Tuning a helical minibinder against a DUF4197 protein

The target is a DUF4197 domain-containing protein from Sphingomonadaceae, or possibly one domain of it: MQAVGRRAVLAGFLATGVMALPGCTTIGRPSYTDIIENLLMLSSQRAFARLTQPDGFWDSQVARINMPVLFGRPGSVAQKVFRSPLFKEKLQRELNRIAEDGARVAAPIVYDAVRSLTVTDALALLRGGDTSATTFLRQSMGSGLVNAMIPELDRVMRMAEDPILNTAVNALTGVNMADAAHALALEADNAIWYEIGAQEADIRAHPESTNDGALIAALKLAKGI

The starting design is a 92-residue minibinder: SEEEERRRRILEEAEEFFKRQERMFKRQVKMIIELYLEERERVREAARRGGGEGLEEALREVERNYLFILRVAVNGYPRIASEKLIRVLRRL

The predicted pose of the binder on its target:
Amino acid sequence: MQAVGRRAVLAGFLATGVMALPGCTTIGRPSYTDIIENLLMLSSQRAFARLTQPDGFWDSQVARINMPVLFGRPGSVAQKVFRSPLFKEKLQRELNRIAEDGARVAAPIVYDAVRSLTVTDALALLRGGDTSATTFLRQSMGSGLVNAMIPELDRVMRMAEDPILNTAVNALTGVNMADAAHALALEADNAIWYEIGAQEADIRAHPESTNDGALIAALKLAKGI
Amino acid sequence: SEEEERRRRILEEAEEFFKRQERMFKRQVKMIIELYLEERERVREAARRGGGEGLEEALREVERNYLFILRVAVNGYPRIASEKLIRVLRRL
Repeated sequence: MQAVGRRAVLAGFLATGVMALPGCTTIGRPSYTDIIENLLMLSSQRAFARLTQPDGFWDSQVARINMPVLFGRPGSVAQKVFRSPLFKEKLQRELNRIAEDGARVAAPIVYDAVRSLTVTDALALLRGGDTSATTFLRQSMGSGLVNAMIPELDRVMRMAEDPILNTAVNALTGVNMADAAHALALEADNAIWYEIGAQEADIRAHPESTNDGALIAALKLAKGI
Repeated sequence: SEEEERRRRILEEAEEFFKRQERMFKRQVKMIIELYLEERERVREAARRGGGEGLEEALREVERNYLFILRVAVNGYPRIASEKLIRVLRRL
């Protein structure tokens, strides 16, 4: 079987005359690997387009960040400040706003990871669950997004001119600010991957929304349509 | 002289820095007061629906919490402003 794989050149194998056309292989027909990469790129681009908008994390059904655990150990000064319901609510909203800056750092890193992704069984990912490609990509990246976001989140928290965040930083006296940035990065990482997964699931459920004929065809075949 | 002009610029930048920090601190205090007033109203509204028992204790708890939050902001201001000023001066 080599009908599907090898021939990069289109040229005159269409010999006039006789035979037809034995080749079911055509140059340019996407492999299942190409389909997975396109699915992940579109999923990631849609996710980051939403998450980097104002209130992108806050308004997301799957990506809204709850208060990170490390923003106040039980009994600490910070925990006492964060006990006030209204203050806690406003701080949560501000942390979700800061996550937008983390997402801006994360986006190009995810795009590069998609472009360099090595997939050994693309068909299995295509026929897997609604977020199987996202799960695979996340596993291949490990802690890469967390590590990349920590410096930016630390910078934003320290330099913020927002009154709520300034008050939270005041309450974190004696707490390592790097630990706070790390905790927020972990939450942002989870939220980003949840959003990418949600976009993959949405694309699989509504492939026509992509306007990519090859992707549409592949996803419909995977569903048994 | 050039040295006097440079010294004047440094002092002017420091003055503008402190004006910005003072404005930010005033916004922080105003925000804390606004949250306190809003939390008080939420407590009063809940009491109107629930028959009012315990209202005075709930209002005292809101006051206690926000006085603590305000104290955190006031005590932090001199340290944070000083740290930011040092960064500005290092660039000059």

The site joins two largely helical stretches of the target, one around Val81, Leu86 and Phe87, the other from Glu161 to Ala171. The binder meets them with two helices, the first contributing positions from 24 to 42 and the second those around 66 to 79. All structures and binding outcomes here are computer predictions, not measurements. Each trial modifies the best design so far, the parent, and substitutions are always in the binder.

We begin with Gln28→Ser + Gly76→Ala. Gln28 rests on target Pro163 and hydrogen-bonds to Thr167 and Asn170, while Gly76 just grazes target Asn170. For this variant, predicted affinity improves, and it becomes the parent. Ser28 makes little contact, but Ala76 packs against Asn170, and the binder's Met24 gains target Pro163 and Asn166. Like charges, binder Arg87 and target Arg158, also move apart. A smaller residue at 28 may let the helix settle closer, and alanine suits helices better than glycine.

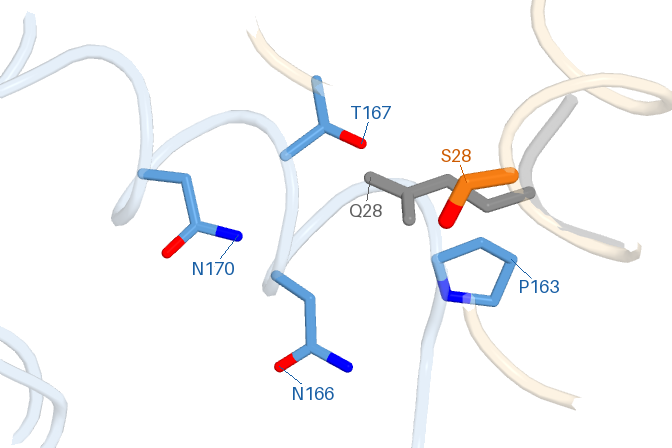
Gln28→Ser beside target Pro163, Asn166, Thr167 and Asn170, with the old side chain gray, the new one orange and target residues blue. Each close-up shows one of several predicted models, with close polar atoms joined by dashes; the text goes by what most predictions agree on, which may be fewer bonds.

Next, Arg27→Leu + Glu39→Ile + Val72→His is examined. Arg27 and Glu39 hydrogen-bond to the target backbone at Glu161 and Leu86 respectively, and Val72 lies against target Asn170 and Ala171. Predicted binding is greatly diminished, with no reliable placement of the binder. Leucine and isoleucine side chains cannot form those bonds, and histidine may be too bulky at 72.

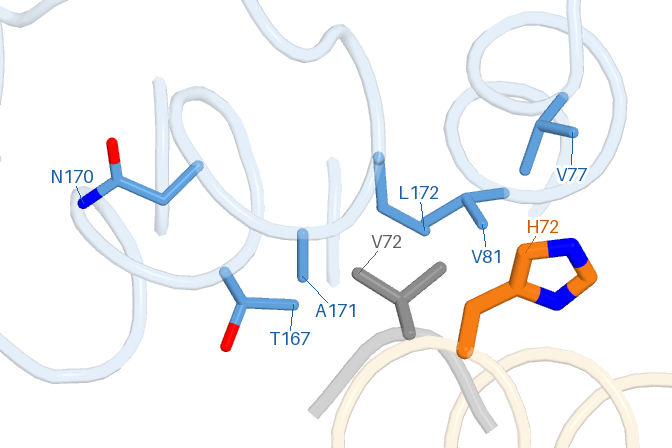
Val72→His among target Val77, Val81, Asn170, Ala171 and Leu172.

In Met31→Asn + Ile69→Leu, both original residues touch target Phe87, with Met31 also on Pro163 and Ile164, and Ile69 on Val81. Relative to the parent, the modelled interaction is weaker. The binder docks differently, Asn31 meeting target Leu42 and Gln45, and Leu69 meeting target Phe48 and Ala49. Polar asparagine probably suits the original greasy patch poorly.

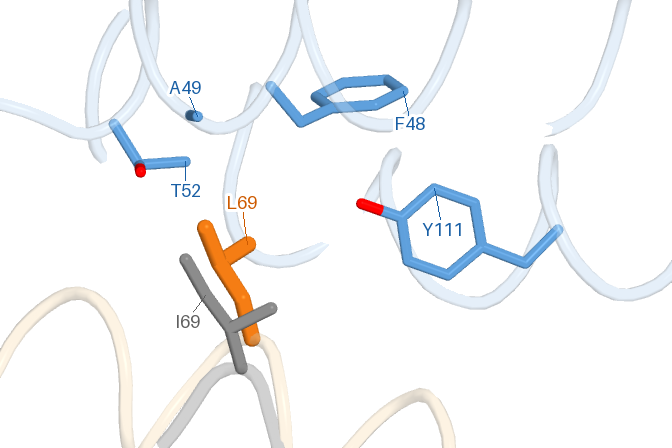
Ile69→Leu near target Phe48, Ala49, Thr52 and Tyr111, with the old binder overlaid on the new pose.

Arg20→Lys + Ser28→Arg changes two light contacts, Arg20 with target Glu161 and Ser28 with target Pro163 and Thr167. The predicted binding outlook is strongly negative. Lys20 forms a salt bridge with Glu161 and Arg28 lies on Pro163 and Asn166, but the binder's Met24 loses those same two residues. The long arginine may crowd out a more useful neighbor.

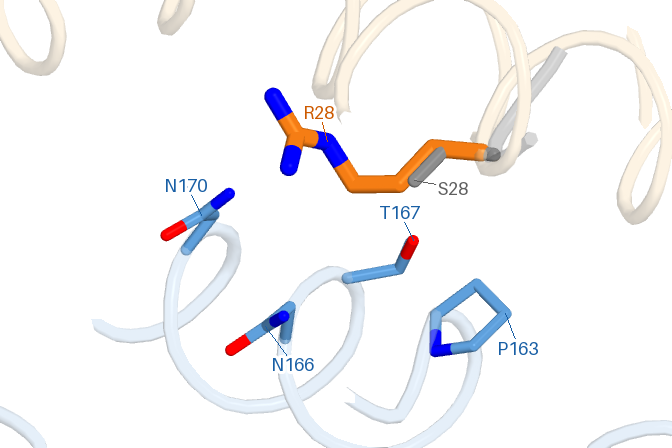
Ser28→Arg with target Pro163, Asn166, Thr167 and Asn170.

Arg42→Gln + Ala76→Arg replaces a salt bridge to target Glu89 and a small contact with target Asn170. This variant's engagement with the target is expected to fade sharply. Gln42 finds no steady partner, while Arg76 reaches Asn166 and Asn170. The binder's Met24 and Met31 lose some packing and Glu39 loses its backbone bond, suggesting that bulk at 76 may shift the first helix.

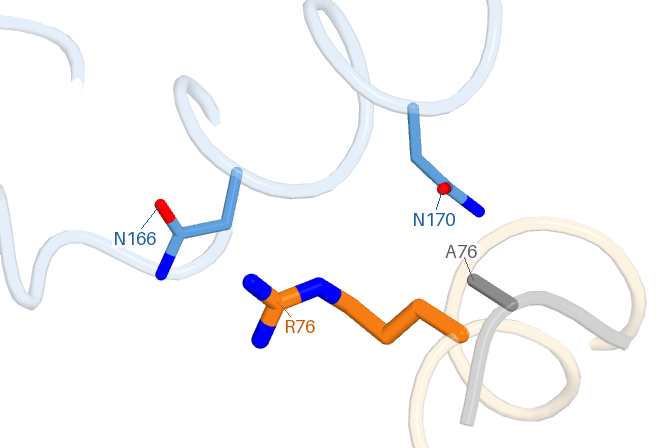
Ala76→Arg next to target Asn166 and Asn170.

Arg27→Trp + Tyr66→His alters the arginine that bonds to target Glu161 and leans on Pro163, along with a tyrosine on target Ser84. What happens to predicted binding is that it goes far down. His66 adds a hydrogen bond to Ser84, but Trp27 keeps only Pro163, and the binder's Glu39 again lets go of target Leu86's backbone. Losing both backbone bonds could explain the drop.

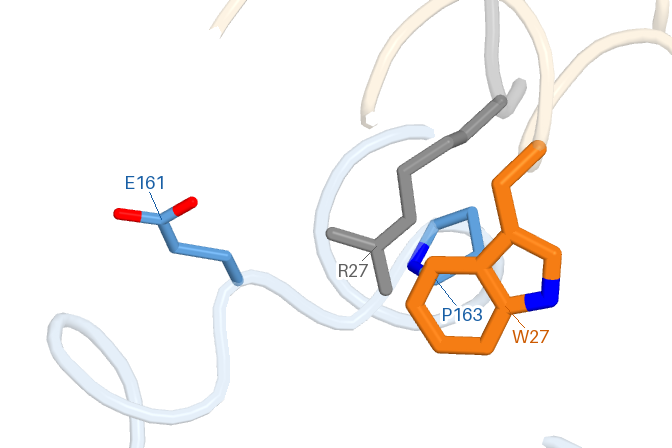
Arg27→Trp with target Glu161 and Pro163.

With Ser28→Asp + Ile80→Leu, the outgoing residues only brush the target, Ser28 at Pro163 and Thr167, and Ile80 at Asn170. For this variant, computed affinity declines steeply, and no dependable complex emerges. Aspartate may be unwelcome near the target's acidic Glu161 and Asp162, though the leucine could contribute too.

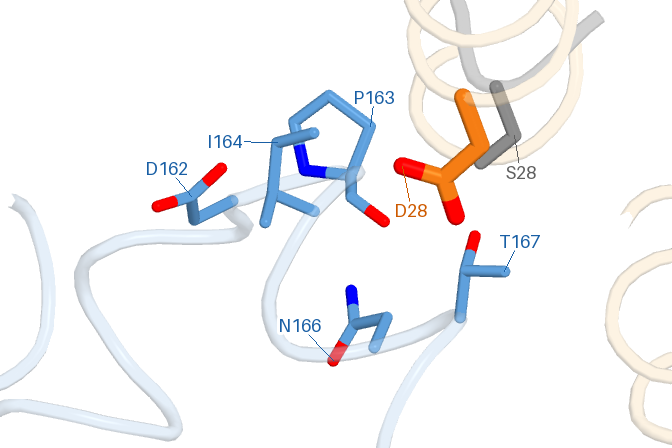
Ser28→Asp overlaid on the parent's pose, near target Asp162, Pro163, Asn166 and Thr167.

Now consider Met24→Ile + Ile69→Arg. Met24 spans target Glu161, Asp162, Pro163 and Asn166, while Ile69 sits on target Val81 and Phe87. Predicted binding is severely diminished, leaving the binder's position uncertain. Arginine likely brings charge into a hydrophobic contact, and branched isoleucine may lack methionine's reach.

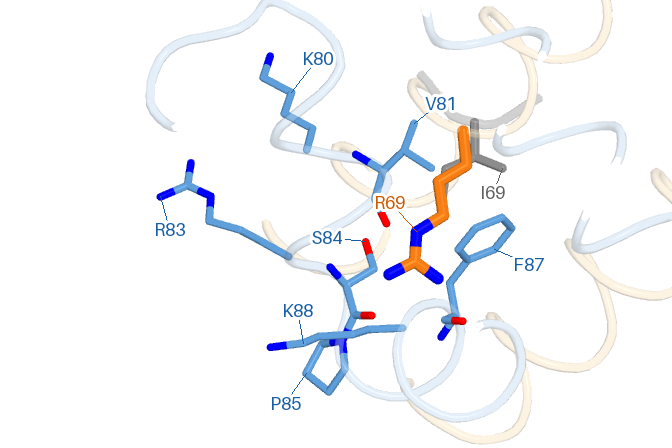
Ile69→Arg overlaid on the parent's pose, near target Lys80, Val81, Ser84 and Phe87.

Asn65→Pro + Ile69→Val revisits that contact with target Val81 and Phe87, and also replaces an asparagine that skims target Ser84. The pair makes the modelled interaction weaker than the parent's. Val69 keeps both partners and Pro65 touches target Arg83 and Ser84, but binder Glu39 and Arg42 lose their backbone bond and salt bridge. Proline may distort the second helix, or valine may fill the space less well.

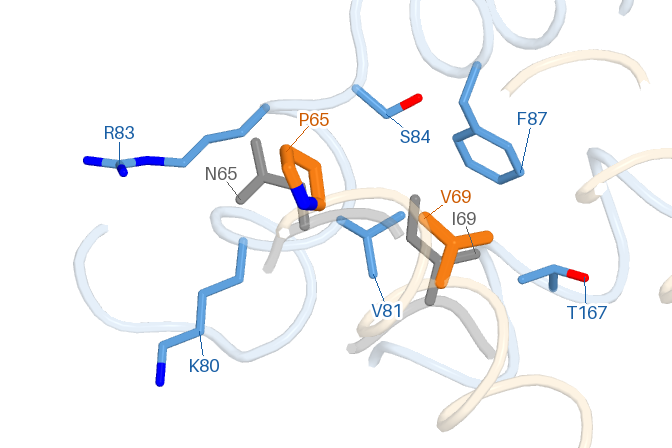
Asn65→Pro + Ile69→Val with target Val81, Arg83, Ser84 and Phe87.

Val72→Ala + Ala73→Ile involves adjacent residues: Val72 touches target Asn170 and Ala171, while Ala73 has no steady partner. The predicted outlook for binding is positive, and this is the new parent. Ala72 keeps Ala171 and Ile73 reaches target Thr167. The binder's Ser28 now hydrogen-bonds to target Asn166 and Ile32 meets target Phe87, although some packing and the Arg42 salt bridge go. Moving bulk one position along seems to fit the target's contour better.

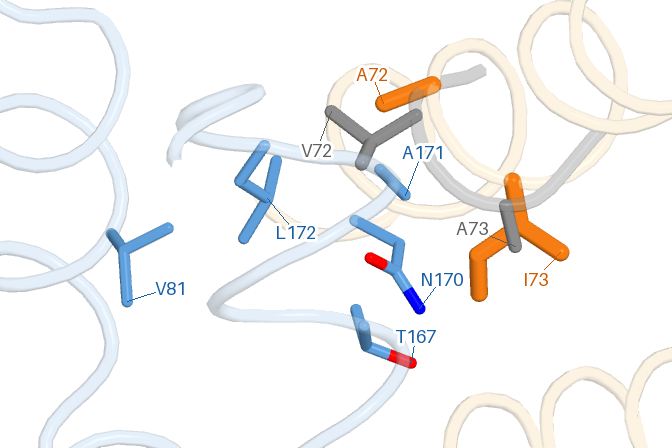
Val72→Ala + Ala73→Ile with target Val81, Thr167, Asn170 and Ala171.

In Arg23→Lys + Glu38→Met + Ala81→Leu, Arg23 starts with a salt bridge to target Glu161, Glu38 lies on target Leu86, and the binder's Ala81 has no steady contact. Engagement with the target is predicted to intensify, so all three are carried forward. Met38 stays on Leu86, while Lys23 and Leu81 make no lasting contact. Binder Arg42 and Phe68 gain target Pro85 and Ala78 respectively. Methionine is plausibly a better partner for leucine than charged glutamate, though its effect is not isolated.

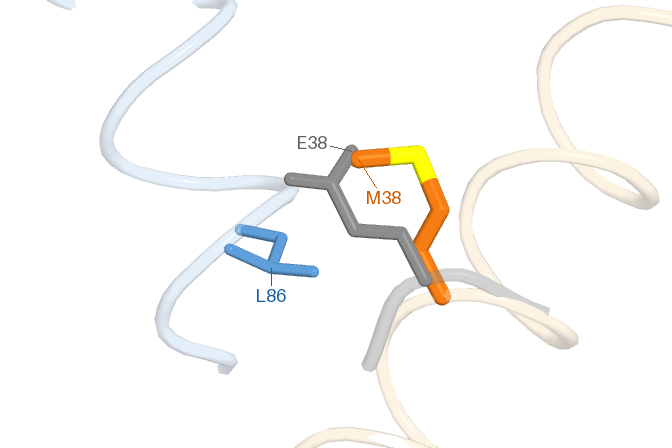
Glu38→Met against target Leu86.

Glu39→Pro + Tyr66→Glu replaces the glutamate that rests on target Pro85 and Leu86 and bonds to the latter's backbone, plus a tyrosine now only grazing target Ser84, Leu86 and Phe87. Predicted binding goes down a long way, with no credible docking. Proline cannot supply that bond and may kink the first helix.

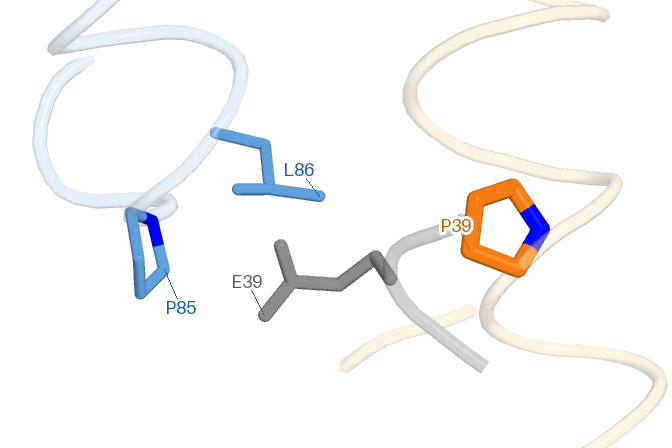
Glu39→Pro overlaid on the parent's pose, beside target Pro85 and Leu86.

Met31→Val + Glu39→Asp shortens that same glutamate and the methionine covering target Lys90, Pro163 and Ile164. For this variant, predicted affinity declines. Val31 loses Lys90, and Asp39 touches Leu86 without the hydrogen bond. Binder Met24 and Ser28 also shed contacts. Length seems to matter even when the chemistry is similar.

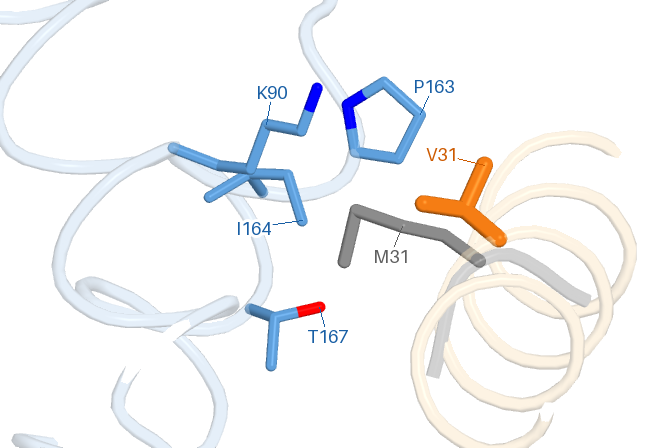
Met31→Val with target Lys90, Pro163, Ile164 and Thr167.

Here Ser28→Phe + Ile73→Leu is examined, starting from a hydrogen bond to target Asn166 and packing against target Thr167. Computed binding is heavily diminished, and the binder cannot be placed with confidence. Phenylalanine cannot replace the hydroxyl and is probably too large for this spot.

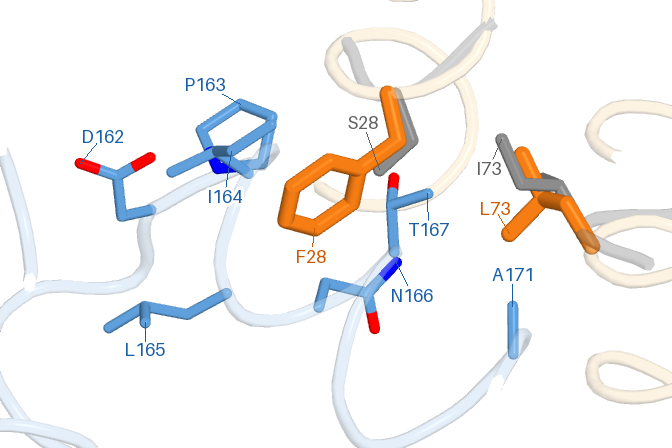
Ser28→Phe + Ile73→Leu overlaid on the parent's pose, near target Pro163, Asn166, Thr167 and Ala171.

Glu39→Val + Asn65→Asp + Ala72→Met changes the residues touching target Pro85 and Leu86, Val81, and Ala171, in that order. Relative to the parent, the predicted interaction is much weaker, without a trustworthy pose. Valine gives up the backbone bond, and methionine may overfill the space at 72.

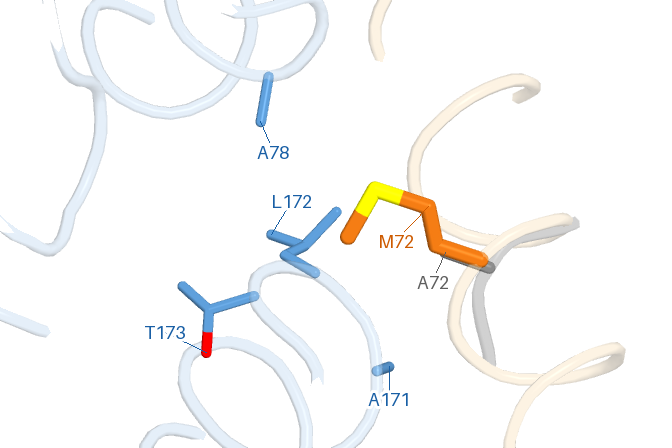
Ala72→Met overlaid on the parent's pose, near target Ala78, Ala171, Leu172 and Thr173.

In Arg20→Lys + Met24→Gln, Arg20 lightly touches target Glu161, and Met24 covers target Glu161 to Pro163 as well as Asn166. The binding forecast is strongly negative. Lys20 has no stable contact and Gln24 retains only Asn166, so the binder's hold on this target loop probably loosens.

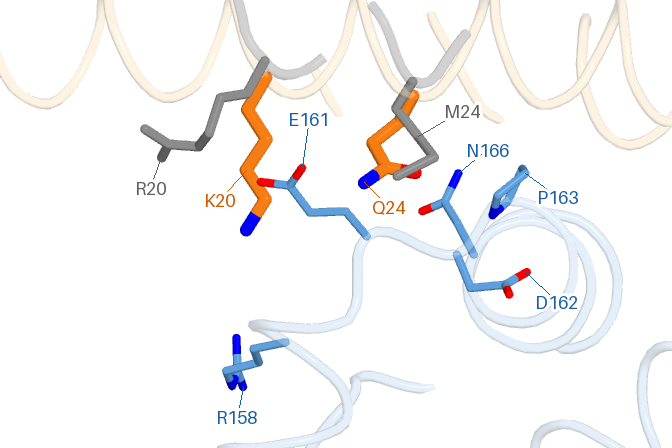
Arg20→Lys + Met24→Gln with target Glu161, Asp162, Pro163 and Asn166.

Tyr66→Trp + Ala76→Lys enlarges a residue at the fringe of target Ser84, Leu86 and Phe87, and another now resting on target Ala171. Engagement is predicted to fade markedly. Trp66 packs against Ser84 and Phe87 and Lys76 against target Asn170, but binder Ile32 and Leu35 lose Phe87, and Met31 loses target Lys90. The added bulk may push the first helix away.

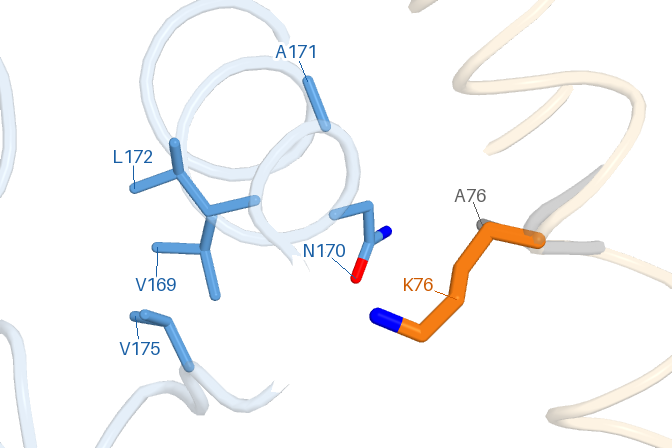
Ala76→Lys among target Val169, Asn170, Ala171 and Leu172.

Met24→Gln + Met31→Ala replaces both methionines flanking target Pro163, one also touching Glu161, Asp162 and Asn166, the other Lys90 and Ile164. Modelled binding goes down. Gln24 hydrogen-bonds to Asn166, which the binder's Ser28 releases, and Ala31 keeps only Pro163. A new salt bridge from binder Arg27 to Glu161 apparently cannot repay the lost packing. The fall is milder than when Gln24 comes with Lys20, so Arg20 may matter more than its contacts suggest.

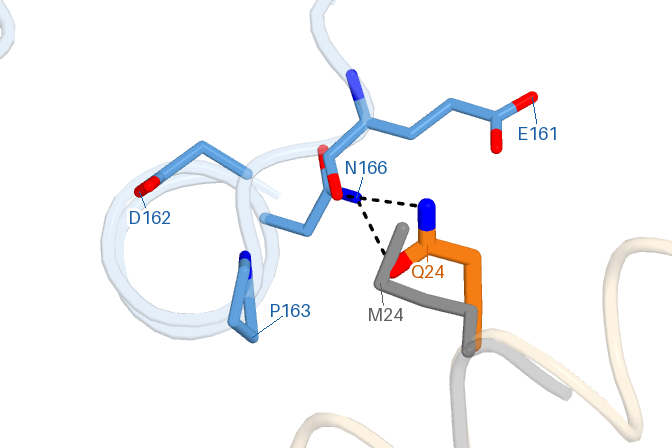
Met24→Gln with target Glu161, Asp162, Pro163 and Asn166.

The best design carries Arg23→Lys + Gln28→Ser + Glu38→Met + Val72→Ala + Ala73→Ile + Gly76→Ala + Ala81→Leu. It is predicted to bind far better than the starting design, with a confidently modelled interface: SEEEERRRRILEEAEEFFKRQEKMFKRSVKMIIELYLMERERVREAARRGGGEGLEEALREVERNYLFILRAIVNAYPRILSEKLIRVLRRL

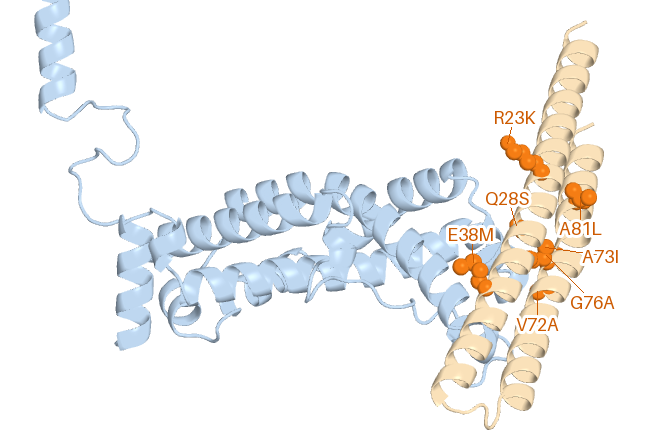
The final complex, with the target pale blue, the binder pale orange and side chains that differ from the start as orange spheres.

Since substitutions always come in groups, the lessons for individual positions are inferences. The predictions favor hydrophobic cover from the binder: methionines at 24 and 31 around target Pro163, Ile32, Leu35 and Ile69 on target Phe87, Met38 on target Leu86, Phe68 by target Val81, and Ile73 on target Thr167. They also favor keeping binder Arg27 and Glu39, long polar side chains that reach the target backbone, and small residues where the fit is close, serine at 28 and alanine at 72 and 76.

What the predictions discourage is bulk or charge at those close positions, shorter or more polar replacements at 24, 31 and 69, and proline in the binder's helices. A new salt bridge or hydrogen bond is a poor bargain here when it costs the packing around it.